# A nanobody interface with a Bacillus recombinase family protein

The target is a recombinase family protein from Bacillus, possibly a single domain of it. Its site combines a helical face with neighbouring strands and loops.

Target sequence: MELKDKIKRVAIYLRKSRNNEGEETEETLAKHRKRLLDIAEKNNWESKLFQEVGSSMDENRPEYQKMIYEIKENLFDAVLSVNLARVTRDDAETPKFMSLLRQEDVLFITNSERIYDLEIQEDWQALKFTGFVK

Starting nanobody, of 123 residues: EVQLVESGGGVVQPGRSLRLSCAASGFTKSLYYMHWVRQAPGKGLEWIGNINKRGIADYNPSLKSLVTISRDDSTNTLYLQMNSLRAEDTAIYYCARHDGFGNYNGDGYELSWGKGTLVTVSS

Structure prediction before any mutation:
């Protein structure tokens, strides 16, 4: 049985990212949103969008907090996002988030449709490495 | 004991394509969880992507439309196909492999790195 066949409900997390060239545009954010929604639709996954509003520098991140709460309530089989760097803000938050997903049996899926199962040591290390080398 | 050797770098014109190779030798049973990483002059490391044991790649979203990662298990070789190259793609390109060492809770930055292959995109 394929891992994707076990997924019925996904949390989609979306925010702008920032790099040396500046903050992502609203157009880029909209492209990411469409891609993530298309992935969920293609796979017949029920999805809930958690999209942060405003600057990528806003530390409040109310949609992240809401998603974390709902993950703890066992409402999702997976988190779907562009990449890990758009979900967690720093190296301290990343292992906490990954540990939560493993604890709650929640998969992590990127916009490349790559599925990371954090019960598997190789997936854990590979996903963490993507956050280490930015 | 694992050795990684990148090849295929050189000087190319903007807009052209280039395929890089990473030959793995030693006691490598698998190319699982190998990464491509690059470093532009004066910049930090940038993750390009990885490939899992089923041949499914994951990519840096900023590069996803420009690159393809593949592998050939019969020759123990990892590939990076780069298209529509731009001057900002000038960098040393490295492959990296997880040694399978580390603990479950993320102490596993135990990586073997190649020496890199230089790609210069210049008109």
């Amino acid at each position: 049985m394929e891992l994707k066949d076990k997924i019925k409900r996904v949390a989609i997390y979306l925010r702008k990212s920032r790099n040396n060239e500046g903050e992502e545009t609203e157009e880029t954010l909209a492209k990411h949103r469409k891609r993530l929604l298309d992935i969920a639709e293609k796979n017949n996954w029920e999805s809930k969008l958690f999209q942060e509003v405003g600057s990528s520098m806003d530390e409040n991140r109310p949609e992240y907090q809401k998603m974390i709460y709902e993950i703890k309530e066992n409402l999702f089989d997976a988190v779907l996002s562009v990449n890990l760097a758009r979900v967690t803000r720093d190296d301290a938050e990343t292992p906490k988030f990954m540990s939560l997903l493993r604890q709650e049996d929640v998969l992590f899926i990127t916009n490349s449709e790559r599925i990371y199962d954090l019960e598997i040591q190789e997936d854990w290390q590979a996903l963490k490495f993507t956050g280490f080398v930015k | 004991e694992v050795q990684l050797v990148e090849s295929g770098g050189g000087v190319v014109q903007p807009g052209r394509s280039l395929r890089l190779s990473c030959a793995a030798s030693g006691f490598t049973k698998s190319l699982y969880y190998m990464h491509w990483v690059r470093q532009a002059p004066g910049k930090g490391l940038e993750w390009i992507g990885n490939i899992n044991k089923r041949g499914i790649a994951d990519y840096n979203p900023s590069l996803k439309s420009l690159v393809t990662i593949s592998r050939d298990d019969s020759t123990n070789t990892l590939y990076l196909q780069m298209n529509s190259l731009r001057a900002e793609d000038t960098a040393i390109y490295y492959c990296a492999r997880h040694d399978g060492f580390g603990n479950y809770n993320g102490d596993g930055y135990e990586l073997s790195w190649g020496k890199g292959t230089l790609v210069t995109v210049s008109s």

Numbering is sequential along each chain and follows no antibody scheme. Residues belong to the binder unless labelled as the target's. All structures and outcomes are computed, and none is experimentally confirmed.

Initially, CDR1, CDR3 and the framework meet the target helix around A126 and F129, while CDR2 lies against target T110, S112, R114 and Y116. Each round modifies, and is compared with, the working design, the best variant so far.

## CDR1 and CDR3 along the target helix

Round 1 makes Y33->I in CDR1, where tyrosine rests against target E122, D123 and A126 and hydrogen-bonds to that aspartate. The change is predicted to improve binding and is kept. Isoleucine retains target E122 and A126, suggesting that compact nonpolar packing matters more here than the hydrogen bond.

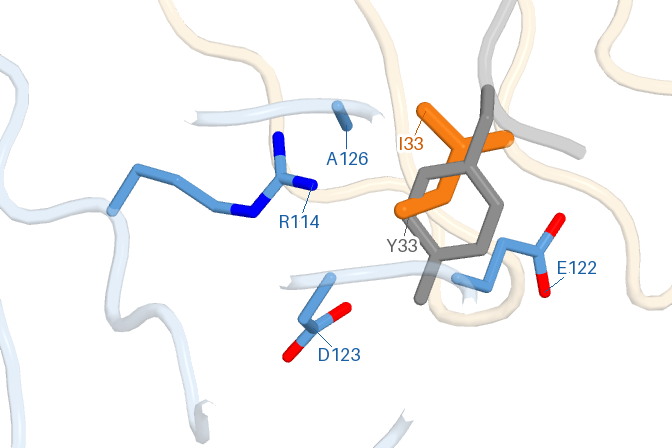
Y33->I, with the old side chain gray, the new one orange, and target R114, E122, D123 and A126 blue. These views use one predicted model apiece and draw its polar contacts as dashes; some don't hold up in repeat predictions, and the text doesn't count them.

Round 2 tries H98->N, replacing a CDR3 histidine that leans on target Q125. Predicted binding is reduced, so histidine stays. Asparagine hydrogen-bonds to the backbone of target E122, which in this setting apparently does not repay the lost packing.

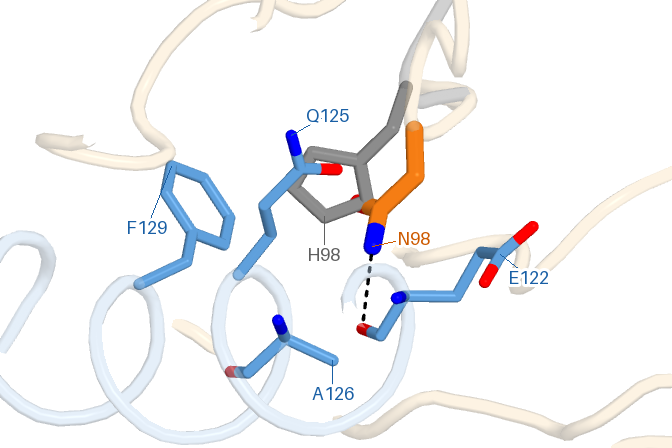
H98->N beside target E122, Q125, A126 and F129.

Round 3 combines N52->Y, H98->E and G106->Y. N52 contacts target R114, H98 meets target Q125, and G106 grazes target K128. Predicted binding is far weaker, and the set is dropped. The variant cannot be placed reliably, so no contacts explain the loss.

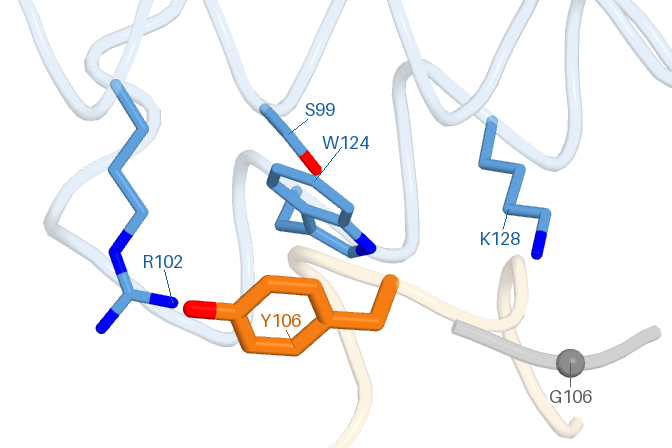
G106->Y, overlaid on the earlier pose, near target S99, R102, W124 and K128.

Round 4 brings I33->G, N52->L and H98->N, at residues touching target E122 and A126, target R114, and target Q125, respectively. Predicted binding is greatly reduced, and none is kept. No dependable complex emerges, though lost packing along the helix may contribute.

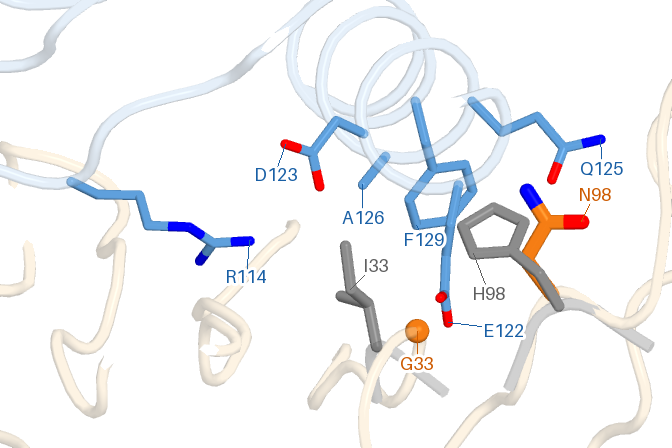
H98->N and I33->G, overlaid on the earlier pose, near target E122, Q125 and A126.

## The middle of CDR3

Round 5 makes G102->Y, Y104->T and D107->G. G102 brushes target Q121 and Q125, and D107 brushes target K128. Y104 lies against target R102, with a backbone hydrogen bond to target W124. Predicted binding is essentially unchanged, and the working design stands. T104 and G107 make no lasting contact, while Y102 skims target Q121 and F101 settles against it, perhaps compensating.

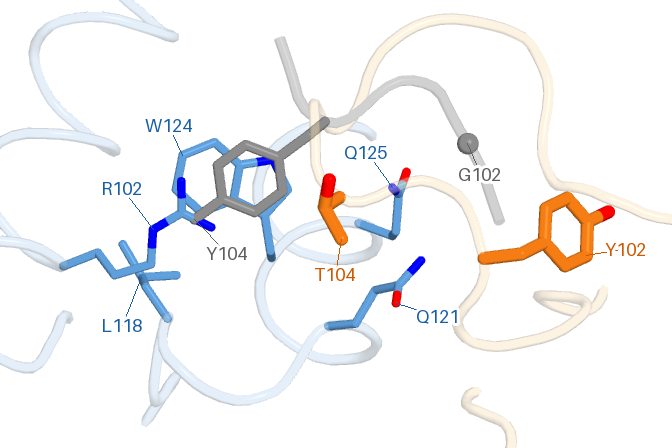
Y104->T and G102->Y near target R102, Q121, W124 and Q125.

Round 6 tests G100->V, where glycine only just reaches target Q125. Predicted binding is about the same, so glycine remains. Valine has no persistent partner, suggesting room for a side chain but little to gain.

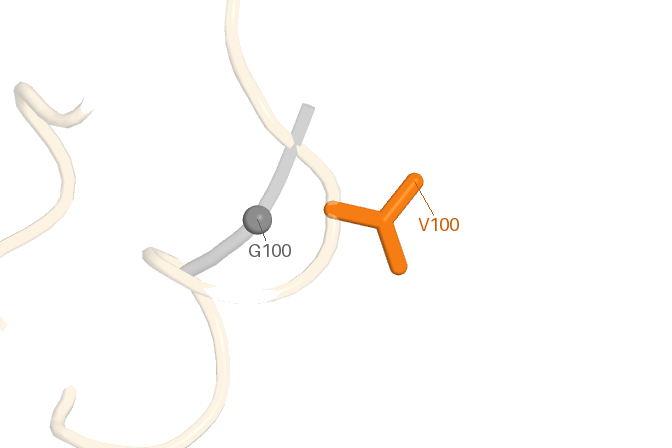
G100->V, with no target residue close enough to draw.

## Contacts across helix and strand

Round 7 joins Y32->K, I33->W and Y59->K. Y32 and I33 share target E122, I33 also meets target A126, and the Y59 backbone hydrogen-bonds to target S112. The set is predicted to impair binding severely and is discarded. The binding arrangement is uncertain. Tryptophan might crowd the helix, but its effect is not isolated.

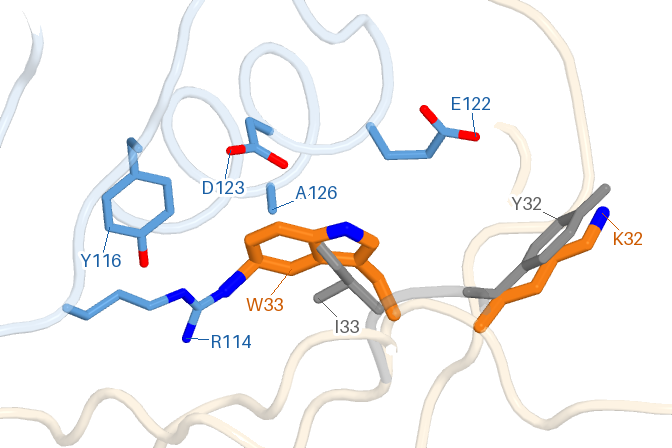
I33->W and Y32->K near target E122, D123 and A126.

Round 8 applies N52->L, A57->T and N105->F. N52 sits against target R114, A57 lightly contacts target S112 and R114, and N105 grazes target P95, S99 and K128. Predicted binding is much weaker, and all three are set aside. Without a trustworthy structure, the cause remains open.

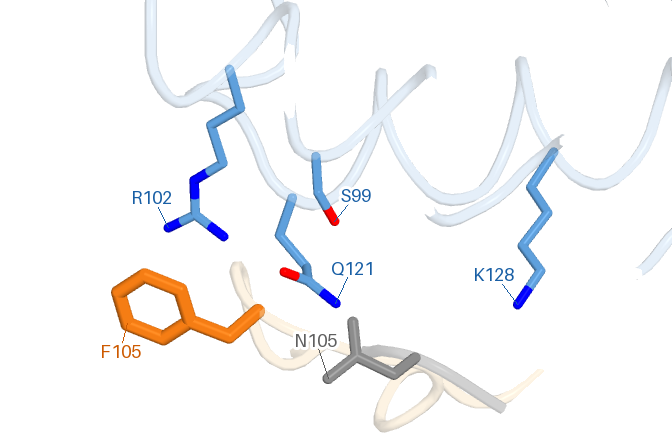
N105->F, overlaid on the earlier pose, near target S99, R102, Q121 and K128.

Round 9 pairs Y32->S with D58->S. Y32 touches target E122, while D58 hydrogen-bonds to target T110, S112 and Y116 and rests against target R114. Predicted binding is sharply reduced, and neither is retained. No reliable pose is found, but serine is plausibly too short to sustain the aspartate's network.

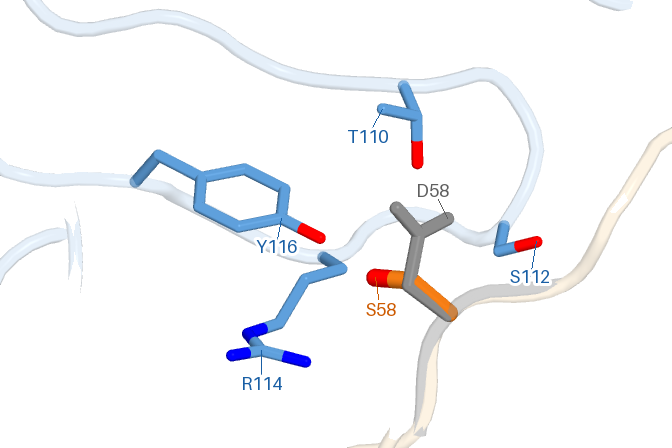
D58->S, overlaid on the earlier pose, among target T110, S112, R114 and Y116.

## CDR2 and the flanks of CDR3

Round 10 introduces K53->G, H98->N and D99->L. Of the old residues, only H98 has a steady partner, target Q125. Predicted binding is stronger, and all three carry forward. N98 merely brushes target Q125 and A126, and G53 and L99 hold no contact, leaving the gain unexplained. Since H98->N alone is unfavorable, its companions probably help, perhaps through loop shape.

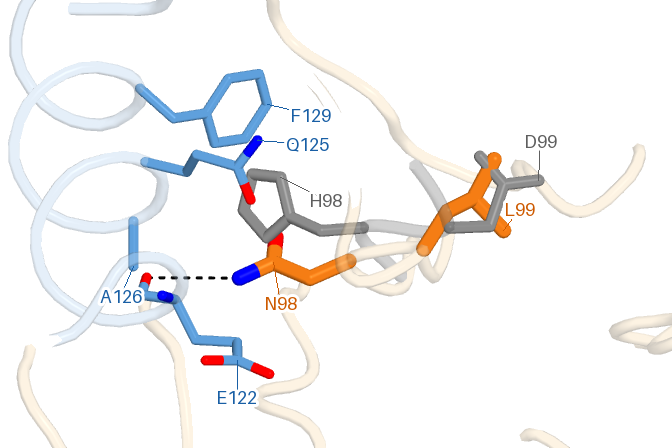
H98->N and D99->L near target E122, Q125, A126 and F129.

Round 11 makes N50->D, D107->E and E110->Q. N50 hydrogen-bonds to target R114 and Y116, D107 now forms a salt bridge with target K128, and E110 has no stable partner. Predicted binding is far weaker, so the working design stays. D50 trades its hydrogen bonds for a salt bridge to target R114. E107, G106 and Y109 all lose target K128, and Y109 also leaves target F132. These losses may outweigh the new bridge and added packing by K64 and Y109 elsewhere.

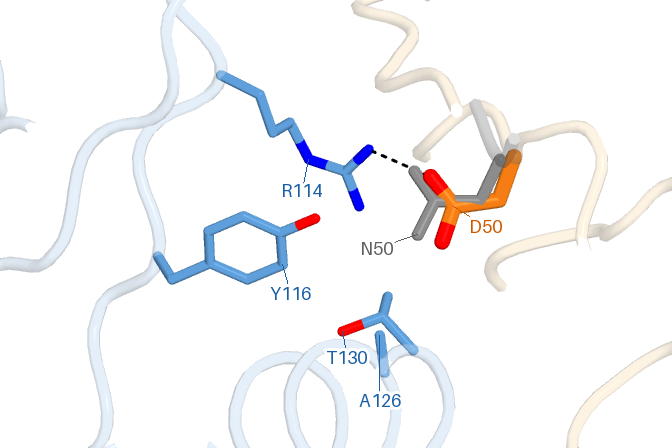
N50->D beside target R114, Y116, A126 and T130.

Round 12 combines I56->Q, G100->V and Y104->E. I56 meets target R114 through packing and a backbone hydrogen bond, and G100 skims target Q121. Y104 contacts target R102, E119 and Q121 and hydrogen-bonds to the backbone of target L118. Predicted binding is improved, and the set is adopted. Q56 keeps only the backbone bond, V100 grazes target Q125, E104 disengages, and G102 and G106 lose backbone bonds. These sparser contacts do not account for the gain.

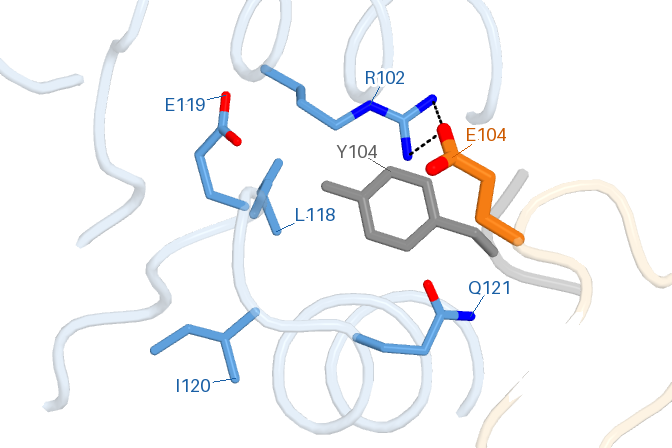
Y104->E near target R102, L118, E119 and Q121.

Round 13 makes K29->F and E104->Y, replacing residues without regular target contacts. The pair is predicted to improve binding and enters the working design. F29 remains unengaged, while the restored tyrosine now lies against target Q125, as does L99. N98 meets target A126 and hydrogen-bonds to the backbone of target E122, although Y109 leaves target F129. CDR3 may sit better on the helix, but neither change can be credited alone.

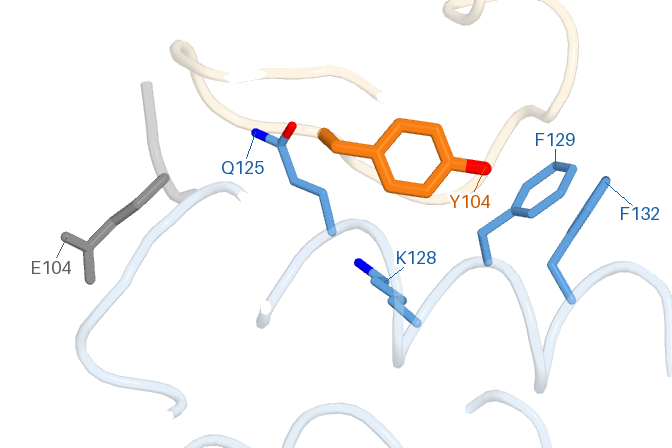
E104->Y, with the old binder overlaid on the new pose, near target Q125, K128, F129 and F132.

Round 14 tries N98->Q and G102->D. N98 engages target E122 and A126, and the G102 backbone again hydrogen-bonds to target Q121. Predicted binding is greatly reduced, and both are dropped. Q98 keeps its partners and adds target Q125, but D102 loses contact, L99 leaves target Q125, and I33 and H35 leave target A126. Despite new contacts by N60, K64 and Y109, the larger side chains may unsettle the loops on the helix.

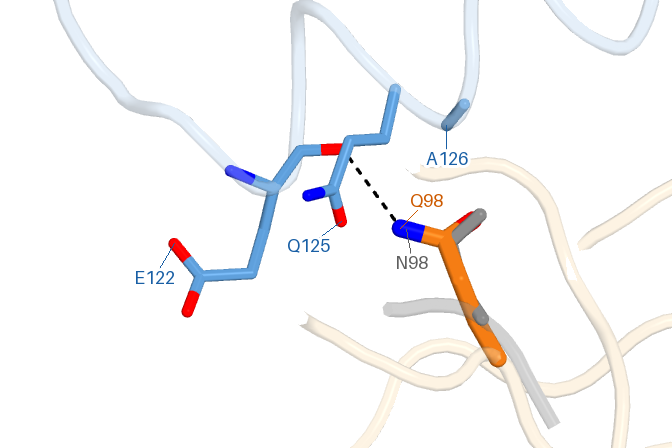
N98->Q beside target E122, Q125 and A126.

## The hydrophobic patch and its polar border

Round 15 applies H35->L, L99->Y and Y104->T. H35 rests on target A126 and F129, and the other two on target Q125. Predicted binding is much weaker, and none carries forward. No credible complex is obtained, though disturbing several helix contacts together is a possible cause.

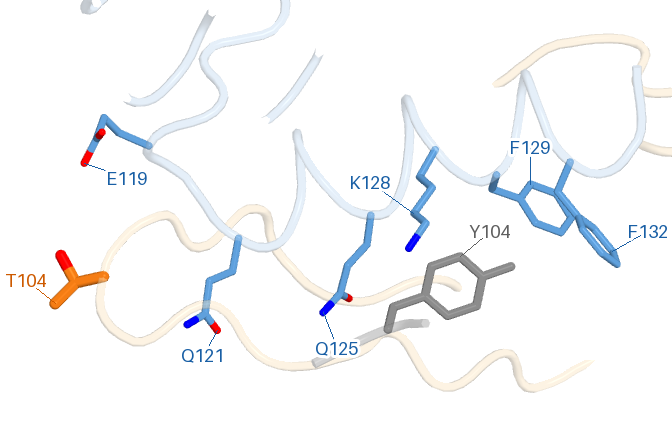
Y104->T, overlaid on the earlier pose, near target Q121, Q125, K128 and F129.

Round 16 brings T28->K, D58->E and L99->N. T28 has no consistent partner, D58 hydrogen-bonds to target T110, S112 and Y116, and L99 touches target Q125. The changes are predicted to impair binding heavily and are rejected. The pose is unresolved, but together with round 9 this suggests that position 58 depends on length as well as charge.

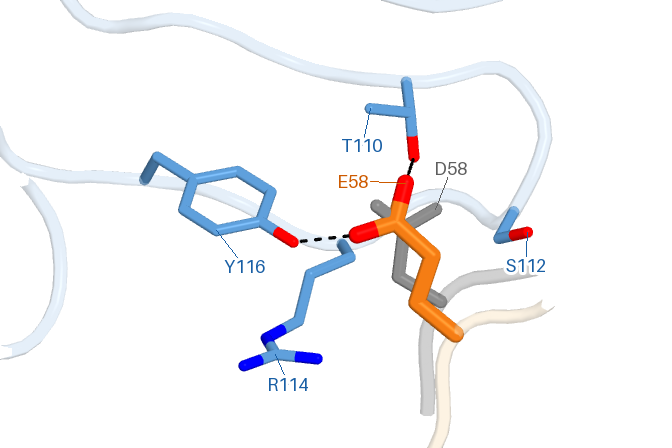
D58->E among target T110, S112, R114 and Y116.

Round 17 combines I33->G, N52->L and V100->R. I33 contacts target E122 and A126, N52 meets target R114, and V100 brushes target Q121, E122 and Q125. Predicted binding is reduced, and the working design stands. G33 retains only a backbone hydrogen bond to target E122, and R100 remains peripheral. L52 adds target E122 and A126, and R54 gains a salt bridge to target D123. Losing the isoleucine's packing may outweigh these additions.

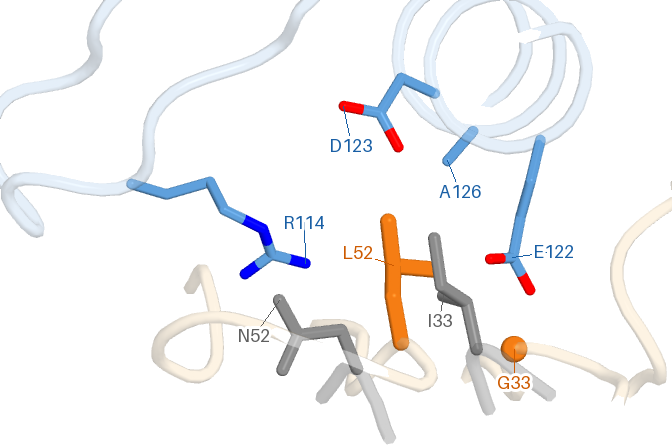
I33->G and N52->L near target R114, E122, D123 and A126.

## The interface as a whole

The best design is that of round 13, with far stronger predicted binding than the start. It carries K29->F, Y33->I, K53->G, I56->Q, H98->N, D99->L and G100->V.

Final sequence: EVQLVESGGGVVQPGRSLRLSCAASGFTFSLYIMHWVRQAPGKGLEWIGNINGRGQADYNPSLKSLVTISRDDSTNTLYLQMNSLRAEDTAIYYCARNLVFGNYNGDGYELSWGKGTLVTVSS

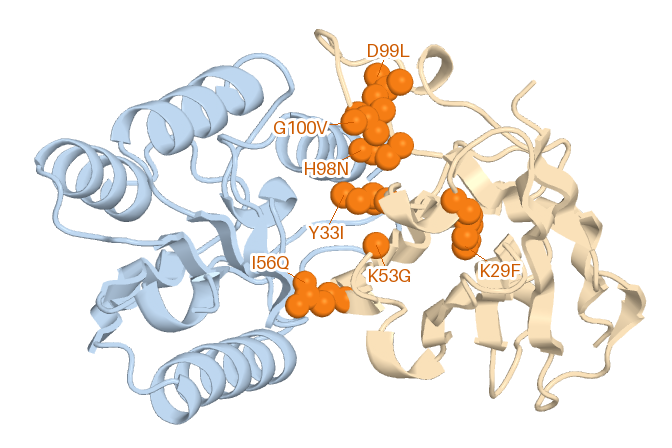
The final complex, with the target pale blue, the binder pale orange and side chains differing from the start as orange spheres.

The predictions favor a largely nonpolar surface over the target helix. H35, V37, W47, L111 and W113 surround target F129, and L45 and W47 cover target V133, although most of these positions are never varied. Position 33 suits a compact hydrophobic side chain, with isoleucine giving the only gain traced to a single change. In CDR3, the favored combination has small N98 and G102 supplying hydrogen bonds while L99 and Y104 rest on target Q125.

Opposite target T110, S112, R114 and Y116, the predictions favor short polar side chains, namely N50, N52 and D58, supported by backbone bonds from positions 56 and 59. They argue against replacing those three residues or H35, placing glycine or tryptophan at 33, or placing glutamate or glutamine at 98, although each warning rests on combined changes.